Editing a nanobody against an EscE/YscE/SsaE family co-chaperone

The target is an EscE/YscE/SsaE family type III secretion system needle protein co-chaperone from Pandoraea.

Target sequence: MTLRLTRLEDALAVSPDTVSRDVAAKLDRAGRTLDAVLRTPLTPPQHARARTQKQAVTAAQAILESLSRRYSTSYGKLP

Starting nanobody, numbered sequentially along the chain: QVQLVESGGGLVQAGGSLRLSCAASGFTVSSNYMAWYRQAPGKEREWVAAIASDGDDTRYADSVKGRFTISRDNAKNTVYLQMNSLKPEDTAVYYCNVRIERGGGGYENYWGQGTQVTVSA

The predicted pose of the binder on its target:
């Protein structure tokens, strides 16, 4: 799945709870897969690549948490 | 605070054996990716062996497969490199390495001071 931030923001605006849960589950699964890979005896290049992928997943999780909070907070203050 | 101290190097005749030790402090060897590297004079540091953060799964560079064995003793917080059938081309300074996770999913490398292994013909 190719994730674009703009499309994620649009989806969160429409269905924040459902989209947040779906994306969070995918990121969690990816993170657990990478954690499993990182527990194996990797060559140094393989380890570096897996760590980079894990950093990307961690960053995406942080972005999702920030976006979900913003849309949840904004939604609660309707005119 | 993270420290790695290698020992067990020395002079040995070709065909001989040595066992290197890497005593770790400031982290647990059972929780981290650990490896041995070596650097011969005039060459870049090269990877030799790695051990998984849990369990006993290991991986080796092609040049040492079947001759070297990496292992660890979690109770002593120590990693070992058993080197058998040594060749003159194994002559190098051997370094212990740990890659410790940091926030954000990345890691930091820590190295020991190295221990000299010299294999005479």
């Amino acid at each position: 799945m190719t994730l674009r931030l703009t499309r994620l923001e649009d989806a969160l605006a429409v269905s924040p709870d459902t989209v947040s849960r779906d994306v969070a589950a995918k990121l969690d699964r990816a993170g657990r897969t990478l954690d499993a890979v990182l527990r194996t005896p990797l060559t140094p290049p393989q380890h570096a690549r897996a760590r980079t992928q894990k950093q990307a997943v961690t960053a995406a999780q942080a972005i999702l948490e920030s976006l979900s909070r913003r849309y949840s907070t904004s939604y609660g203050k309707l005119p | 605070q993270v420290q790695l101290v290698e020992s067990g190097g020395g002079l040995v005749q070709a065909g001989g054996s040595l066992r290197l030790s890497c005593a770790a402090s400031g982290f647990t060897v059972s929780s981290n990716y650990m490896a041995w590297y070596r650097q011969a004079p005039g060459k870049e540091r090269e990877w030799v062996a790695a051990i998984a953060s849990d369990g006993d799964d290991t991986r080796y560079a092609d040049s040492v497969k079947g001759r070297f064995t990496i292992s660890r003793d979690n109770a002593k917080n120590t990693v070992y490199l058993q080197m058998n059938s040594l060749k003159p081309e194994d002559t190098a300074v051997y370094y212990c390495n740990v890659r410790i996770e940091r926030g954000g999913g990345g890691y930091e490398n820590y190295w020991g001071q190295g221990t000299q292994v010299t294999v005479s013909a």

All structures and binding effects here are predictions drawn from computer-modelled interfaces, not measurements.

Problem: What happens when the binder's asparagine 109, in CDR3, is changed to histidine?

Solution: The mutant ranks lower than the starting design, which remains the template, the best design so far. Neither settles into a reliable position on the target, so no contact explains the difference.

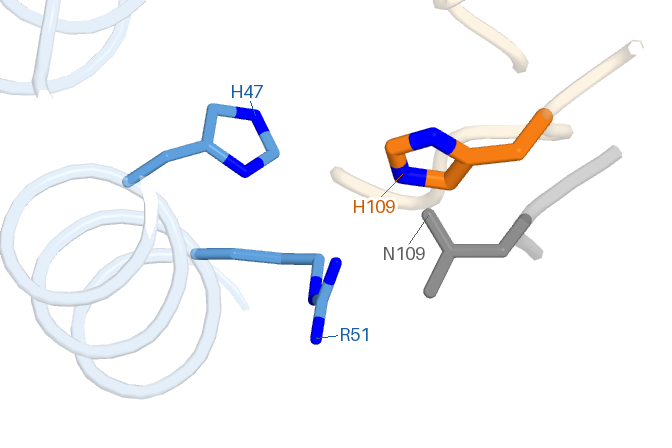
Asparagine 109 to histidine is shown with target His47 and Arg51, the old side chain in gray, the new in orange and target residues in blue. Dashes in these pictures mark polar contacts in a single prediction; the text goes by what most predictions agree on, which may be fewer bonds.

Problem: What about two CDR3 edits together, glycine 104 to isoleucine and tyrosine 107 to leucine?

Solution: The pair is predicted to weaken binding and is dropped. The loop gains aliphatic side chains while losing a flexible glycine and an aromatic ring, but its placement stays uncertain, and neither edit can be blamed individually.

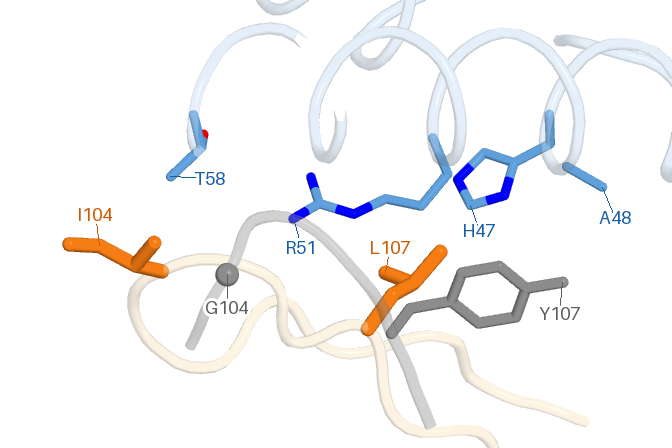
Glycine 104 to isoleucine and tyrosine 107 to leucine are shown with target His47, Ala48, Arg51 and Thr58.

Problem: How does tyrosine 107 to tryptophan fare by itself?

Solution: It scores below the template. The larger ring offers more surface for packing, yet the model still finds no dependable way to dock the binder.

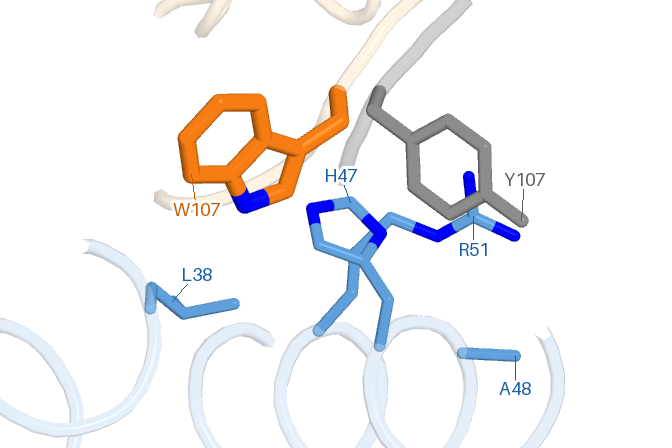
Tyrosine 107 to tryptophan is shown with target Leu38, His47, Ala48 and Arg51.

Problem: In CDR2, what comes of changing aspartate 57 to tryptophan?

Solution: Predicted affinity decreases. A small acid becomes a bulky aromatic, but with no trustworthy complex before or after, the cause cannot be traced.

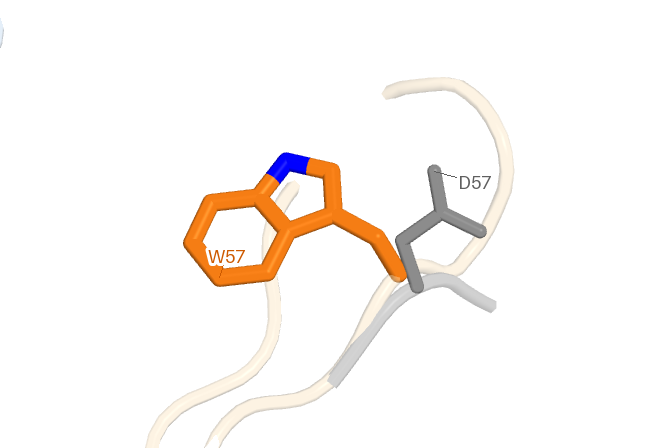
Aspartate 57 to tryptophan is shown with the old binder laid onto the new pose and no target residue close enough to draw.

Problem: And alanine 52 to leucine, in the same loop?

Solution: This mutant is predicted to bind more weakly. The added hydrophobic bulk leaves the docking unresolved, and the starting design stays the template.

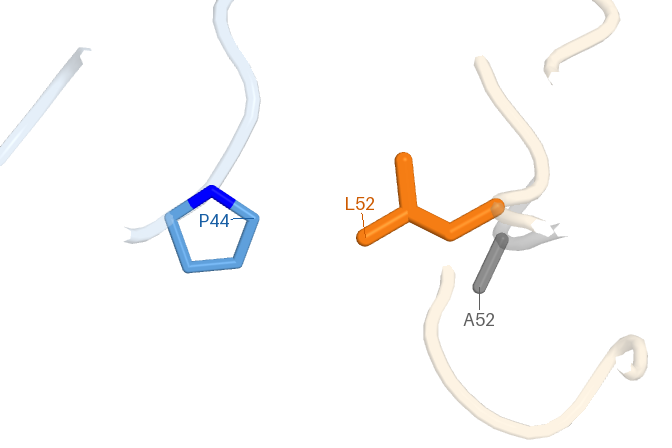
Alanine 52 to leucine is shown with target Pro44, the old binder laid onto the new pose.

Problem: What follows from changing arginine 59, also in CDR2, to leucine?

Solution: The mutant ranks far higher and becomes the template. A credible complex now appears, with the binder's Leu59 resting against Pro41, Leu42 and Thr43, a loop between target helices. That stretch is uncharged and fairly hydrophobic, so it plausibly accommodates leucine more easily than a long, charged arginine.

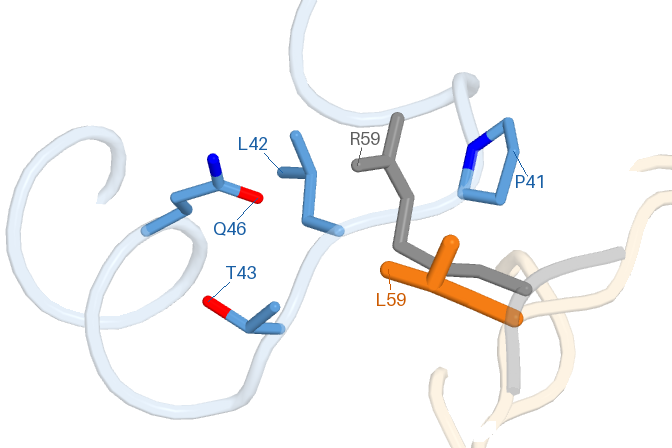
Arginine 59 to leucine is shown with target Pro41, Leu42, Thr43 and Gln46.

Problem: On this template, what does aspartate 57 to leucine do?

Solution: Predicted affinity falls sharply, so the aspartate stays. The binder's Asp57 lies against target Pro41, whereas the leucine mutant has no reliable docking at all. Since tryptophan also ranks lower here, the position may need a polar group, even though it touches a proline.

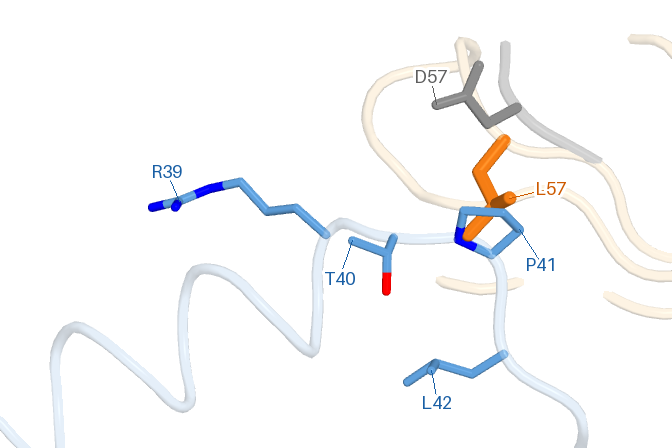
Aspartate 57 to leucine is shown with target Arg39, Thr40, Pro41 and Leu42, the mutant laid onto the earlier design's pose.

Problem: Back in CDR3, what is the effect of glycine 105 to leucine?

Solution: The mutant scores far below the template. The backbone of the binder's Gly105 hydrogen-bonds to target Arg51, while leucine merely grazes target Gln55. The salt bridge from binder Asp54 to target Arg39 also goes, as does the packing of binder Tyr107 on target His47. Glycine can adopt backbone angles that leucine resists, so the edit probably reshapes the loop and shifts the whole binder.

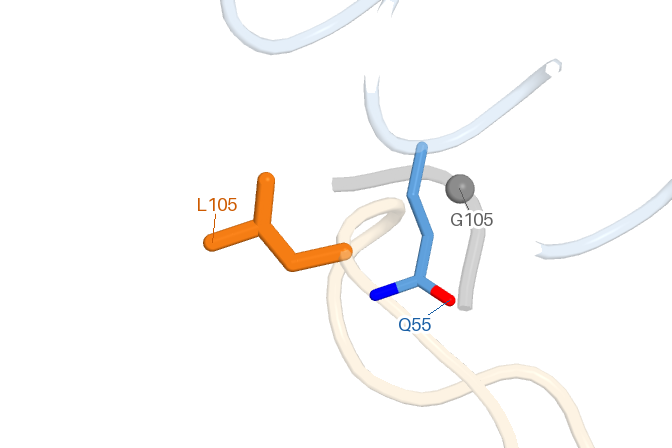
Glycine 105 to leucine is shown with target Gln55, the old binder laid onto the new pose.

Problem: How does the binder respond to asparagine 109 to glutamate?

Solution: It is predicted to bind more tightly, and Glu109 joins Leu59 in the template. Neither residue at 109 keeps a lasting contact with the target, so contacts do not explain the gain. An extra negative charge might complement a target surface bearing Arg39, Arg51 and Lys54, something the earlier histidine could not offer, but that is conjecture.

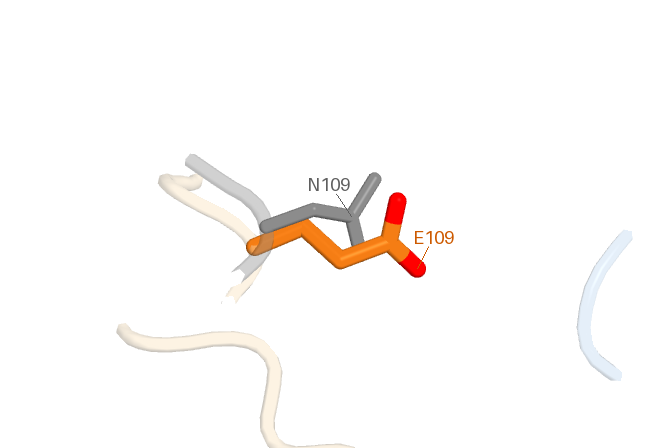
Asparagine 109 to glutamate is shown with no target residue close enough to draw.

Problem: What if leucine 59 is changed to asparagine?

Solution: The mutant ranks about level with the template, which keeps leucine. The binder's Asn59 gives up the packing against target Leu42 and Thr43, but still leans on Pro41 and hydrogen-bonds to its backbone. The bond seems to offset the lost packing, suggesting that what leucine and asparagine share, a compact and uncharged side chain, matters more than hydrophobicity.

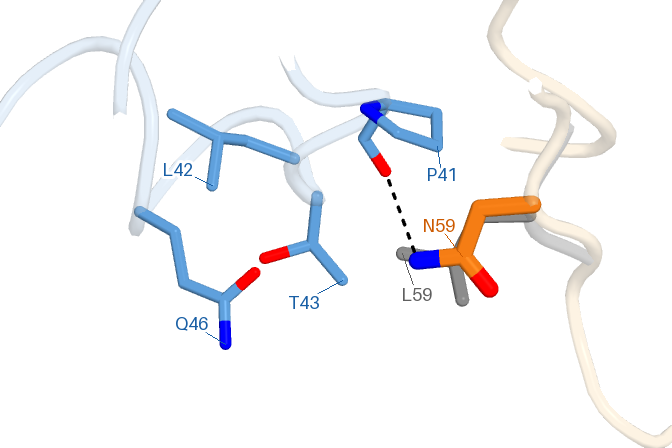
Leucine 59 to asparagine is shown with target Pro41, Leu42, Thr43 and Gln46.

Problem: Where does aspartate 54 to glutamine, in CDR2, leave the design?

Solution: Predicted affinity is essentially unchanged, and the edit is not kept. In this template the binder's Asp54 simply packs against target Arg39, and glutamine does the same. The negative charge therefore looks dispensable, despite the salt bridge seen in the previous template.

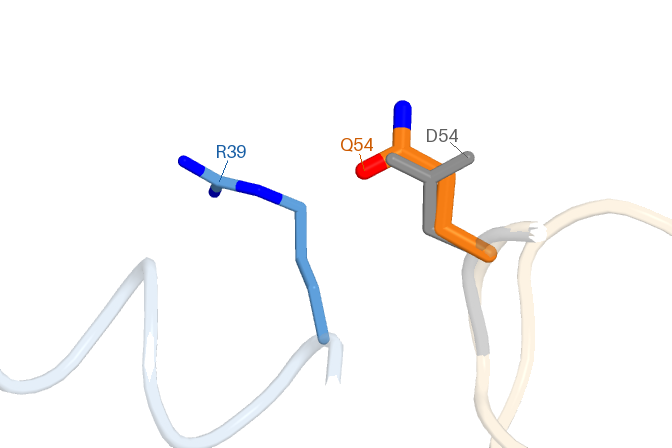
Aspartate 54 to glutamine is shown with target Arg39.

Problem: In CDR1, what results from tyrosine 33 to isoleucine?

Solution: The edit is predicted to weaken binding greatly and is discarded. The binder's Tyr33 packs against target Leu42 and His47 and hydrogen-bonds to the Leu42 backbone. With isoleucine, the model can no longer place the binder with confidence. Isoleucine has neither the broad ring nor the hydroxyl, so it probably fills neither role.

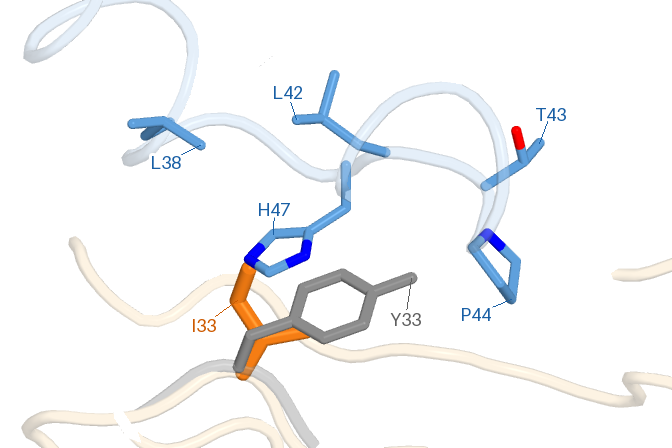
Tyrosine 33 to isoleucine is shown with target Leu38, Leu42, Thr43, Pro44 and His47, the mutant laid onto the earlier design's pose.

Problem: What does threonine 58 to leucine do in CDR2?

Solution: The mutant ranks far lower than the template. The binder's Thr58 only brushes target Pro41, and leucine makes no persistent contact. Larger losses occur nearby: binder Ala52 leaves target Thr40 and Pro41, and binder Ser53 loses its hydrogen bond to the backbone of target Leu38. Threonine, which favors extended strands, may hold CDR2 in the shape those neighbors need.

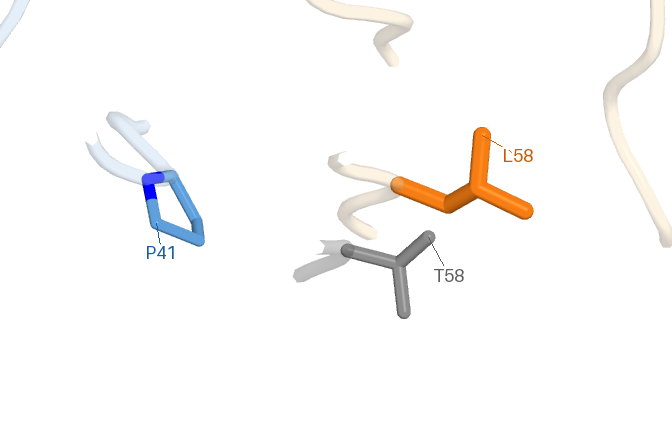
Threonine 58 to leucine is shown with target Pro41.

Problem: How does aspartate 57 to glutamine compare with the template?

Solution: It scores about the same, and aspartate is retained. The binder's Gln57 preserves the packing on target Pro41, although binder Ala52 loses its own contact with that proline. Set beside tryptophan and leucine, this suggests that position 57 favors polarity without requiring a charge.

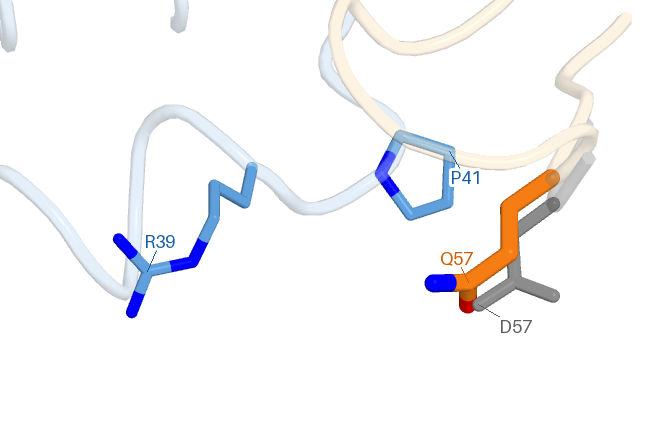
Aspartate 57 to glutamine is shown with target Arg39 and Pro41.

Problem: What happens with alanine 50 to phenylalanine, at the start of CDR2?

Solution: The mutant is predicted to bind much more weakly and is set aside. The binder's Ala50 makes only glancing contact with target Leu42, and phenylalanine leaves no convincing complex. The ring probably crowds the space the target loop occupies, so a light contact need not mean spare room.

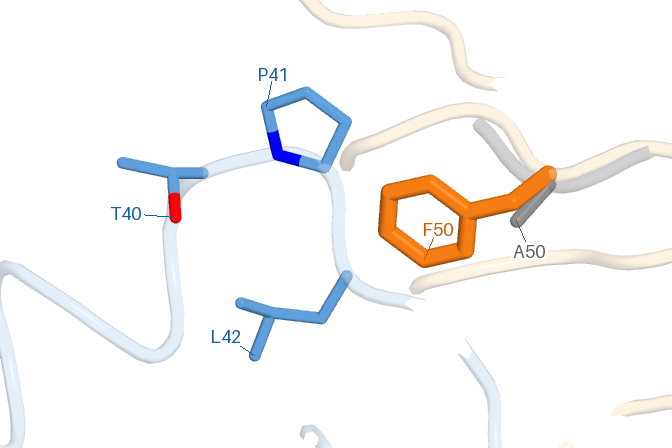
Alanine 50 to phenylalanine is shown with target Thr40, Pro41 and Leu42, the mutant laid onto the earlier design's pose.

Problem: What do glycine 55 to serine and leucine 59 to asparagine do together in CDR2?

Solution: Predicted affinity increases, and both edits enter the template. The binder's Gly55 has no consistent target contact, while Ser55 just reaches target Arg39. Binder Asn59 again trades packing on target Leu42 and Thr43 for a hydrogen bond to the Pro41 backbone. Asparagine alone made little difference on the same template, so the gain appears to need serine, by itself or in combination. So faint a contact hardly explains it, and serine may instead steady the loop.

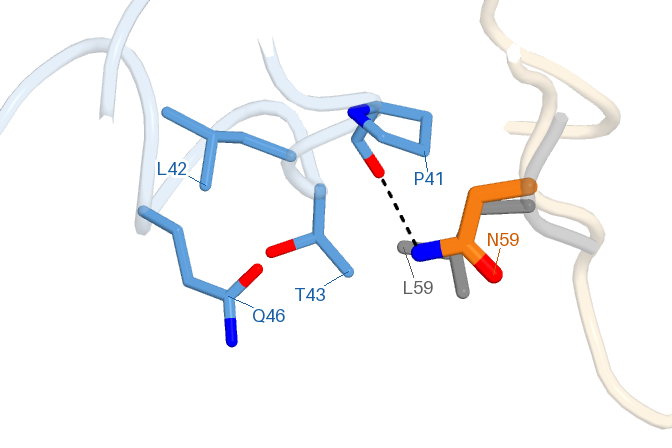
Leucine 59 to asparagine is shown with target Pro41, Leu42, Thr43 and Gln46.

Problem: In CDR3, what is the effect of glutamate 108 to aspartate?

Solution: The mutant ranks alongside the template and is not adopted. Neither side chain holds a contact with the target, and shortening it preserves the charge, which fits the lack of change.

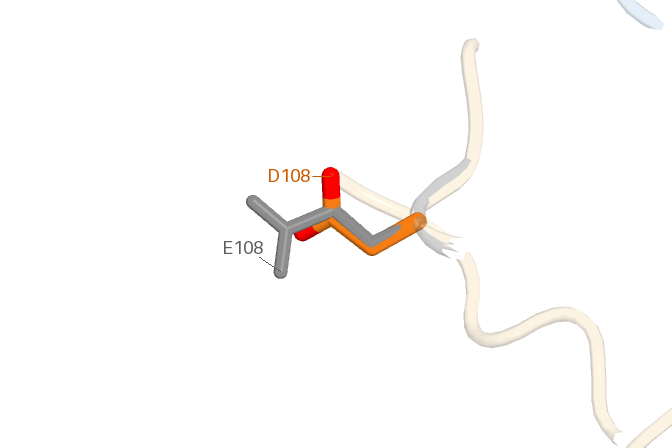
Glutamate 108 to aspartate is shown with no target residue close enough to draw.

Problem: What about glycine 103 to serine, in the same loop?

Solution: Predicted binding hardly moves, so glycine stays. Neither residue engages the target steadily, and the loop apparently tolerates a small polar side chain here.

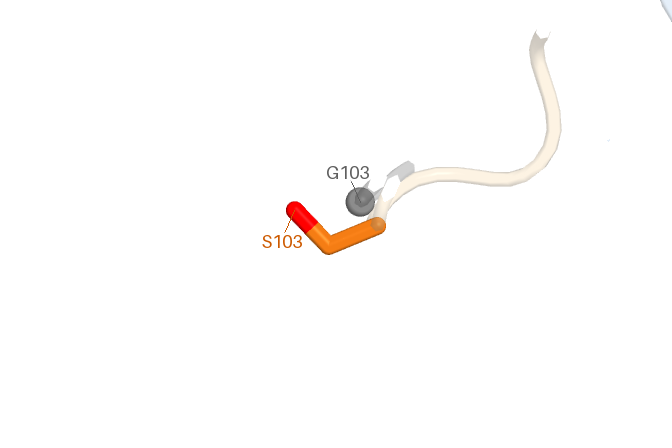
Glycine 103 to serine is shown with no target residue close enough to draw.

Problem: How does alanine 52 to leucine fare on the current template?

Solution: It scores below the template, which keeps alanine. The binder's Ala52 sits against target Thr40 and Pro41, whereas leucine touches Arg39 and Thr40 and loses the proline. The longer side chain seems to spoil a close fit, in keeping with its lower rank on the starting design.

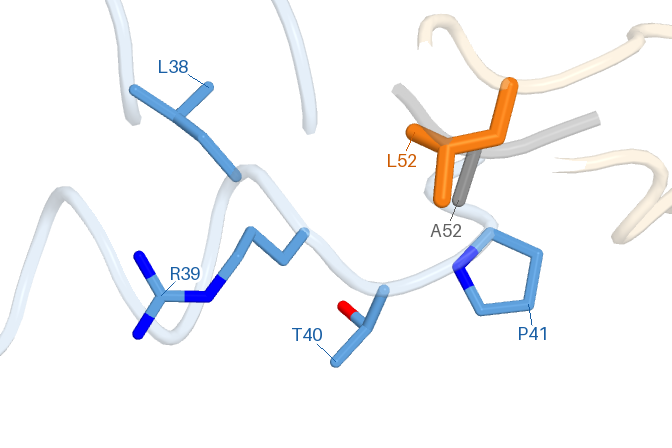
Alanine 52 to leucine is shown with target Leu38, Arg39, Thr40 and Pro41.

The best design overall carries glycine 55 to serine, arginine 59 to asparagine and asparagine 109 to glutamate. It ranks far higher than the start, and its predicted interface is moderately confident.

Final sequence: QVQLVESGGGLVQAGGSLRLSCAASGFTVSSNYMAWYRQAPGKEREWVAAIASDSDDTNYADSVKGRFTISRDNAKNTVYLQMNSLKPEDTAVYYCNVRIERGGGGYEEYWGQGTQVTVSA

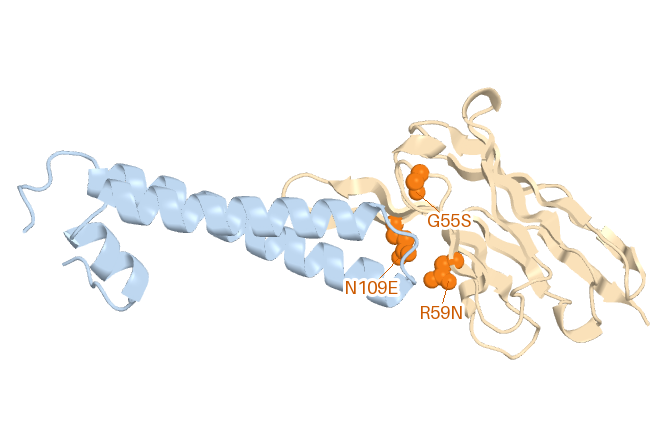
The whole final complex is shown with the target in pale blue, the binder in pale orange and the side chains that differ from the start as orange spheres.

For this target, the predictions favor a binder that fits closely around the loop from Thr40 to Thr43 and hydrogen-bonds to the backbone in and beside it. Binder Tyr33 bonds to target Leu42 while packing on Leu42 and His47, binder Ser53 bonds to target Leu38, and binder Asn59 bonds to target Pro41. Around them, the models prefer small residues at binder positions 50 and 52, a polar one at 57, threonine at 58, and a compact, uncharged one at 59, with asparagine there accompanied by Ser55.

The following target helix carries the rest of the modelled interface. The binder's framework Tyr37 and Trp47 cover target Pro44, with Trp47 also touching Thr43, and binder Arg99 packs against and hydrogen-bonds to target Pro44 and His47, though none of these positions was varied. Target Arg51 receives a salt bridge from binder Glu101, packing from Tyr107 and a backbone hydrogen bond from Gly105. Glutamate at binder position 109 is favored without steady contact.

The predictions argue against arginine at binder position 59, against trading Tyr33 for isoleucine, and against large hydrophobic side chains at 50, 52, 57, 58 or 105.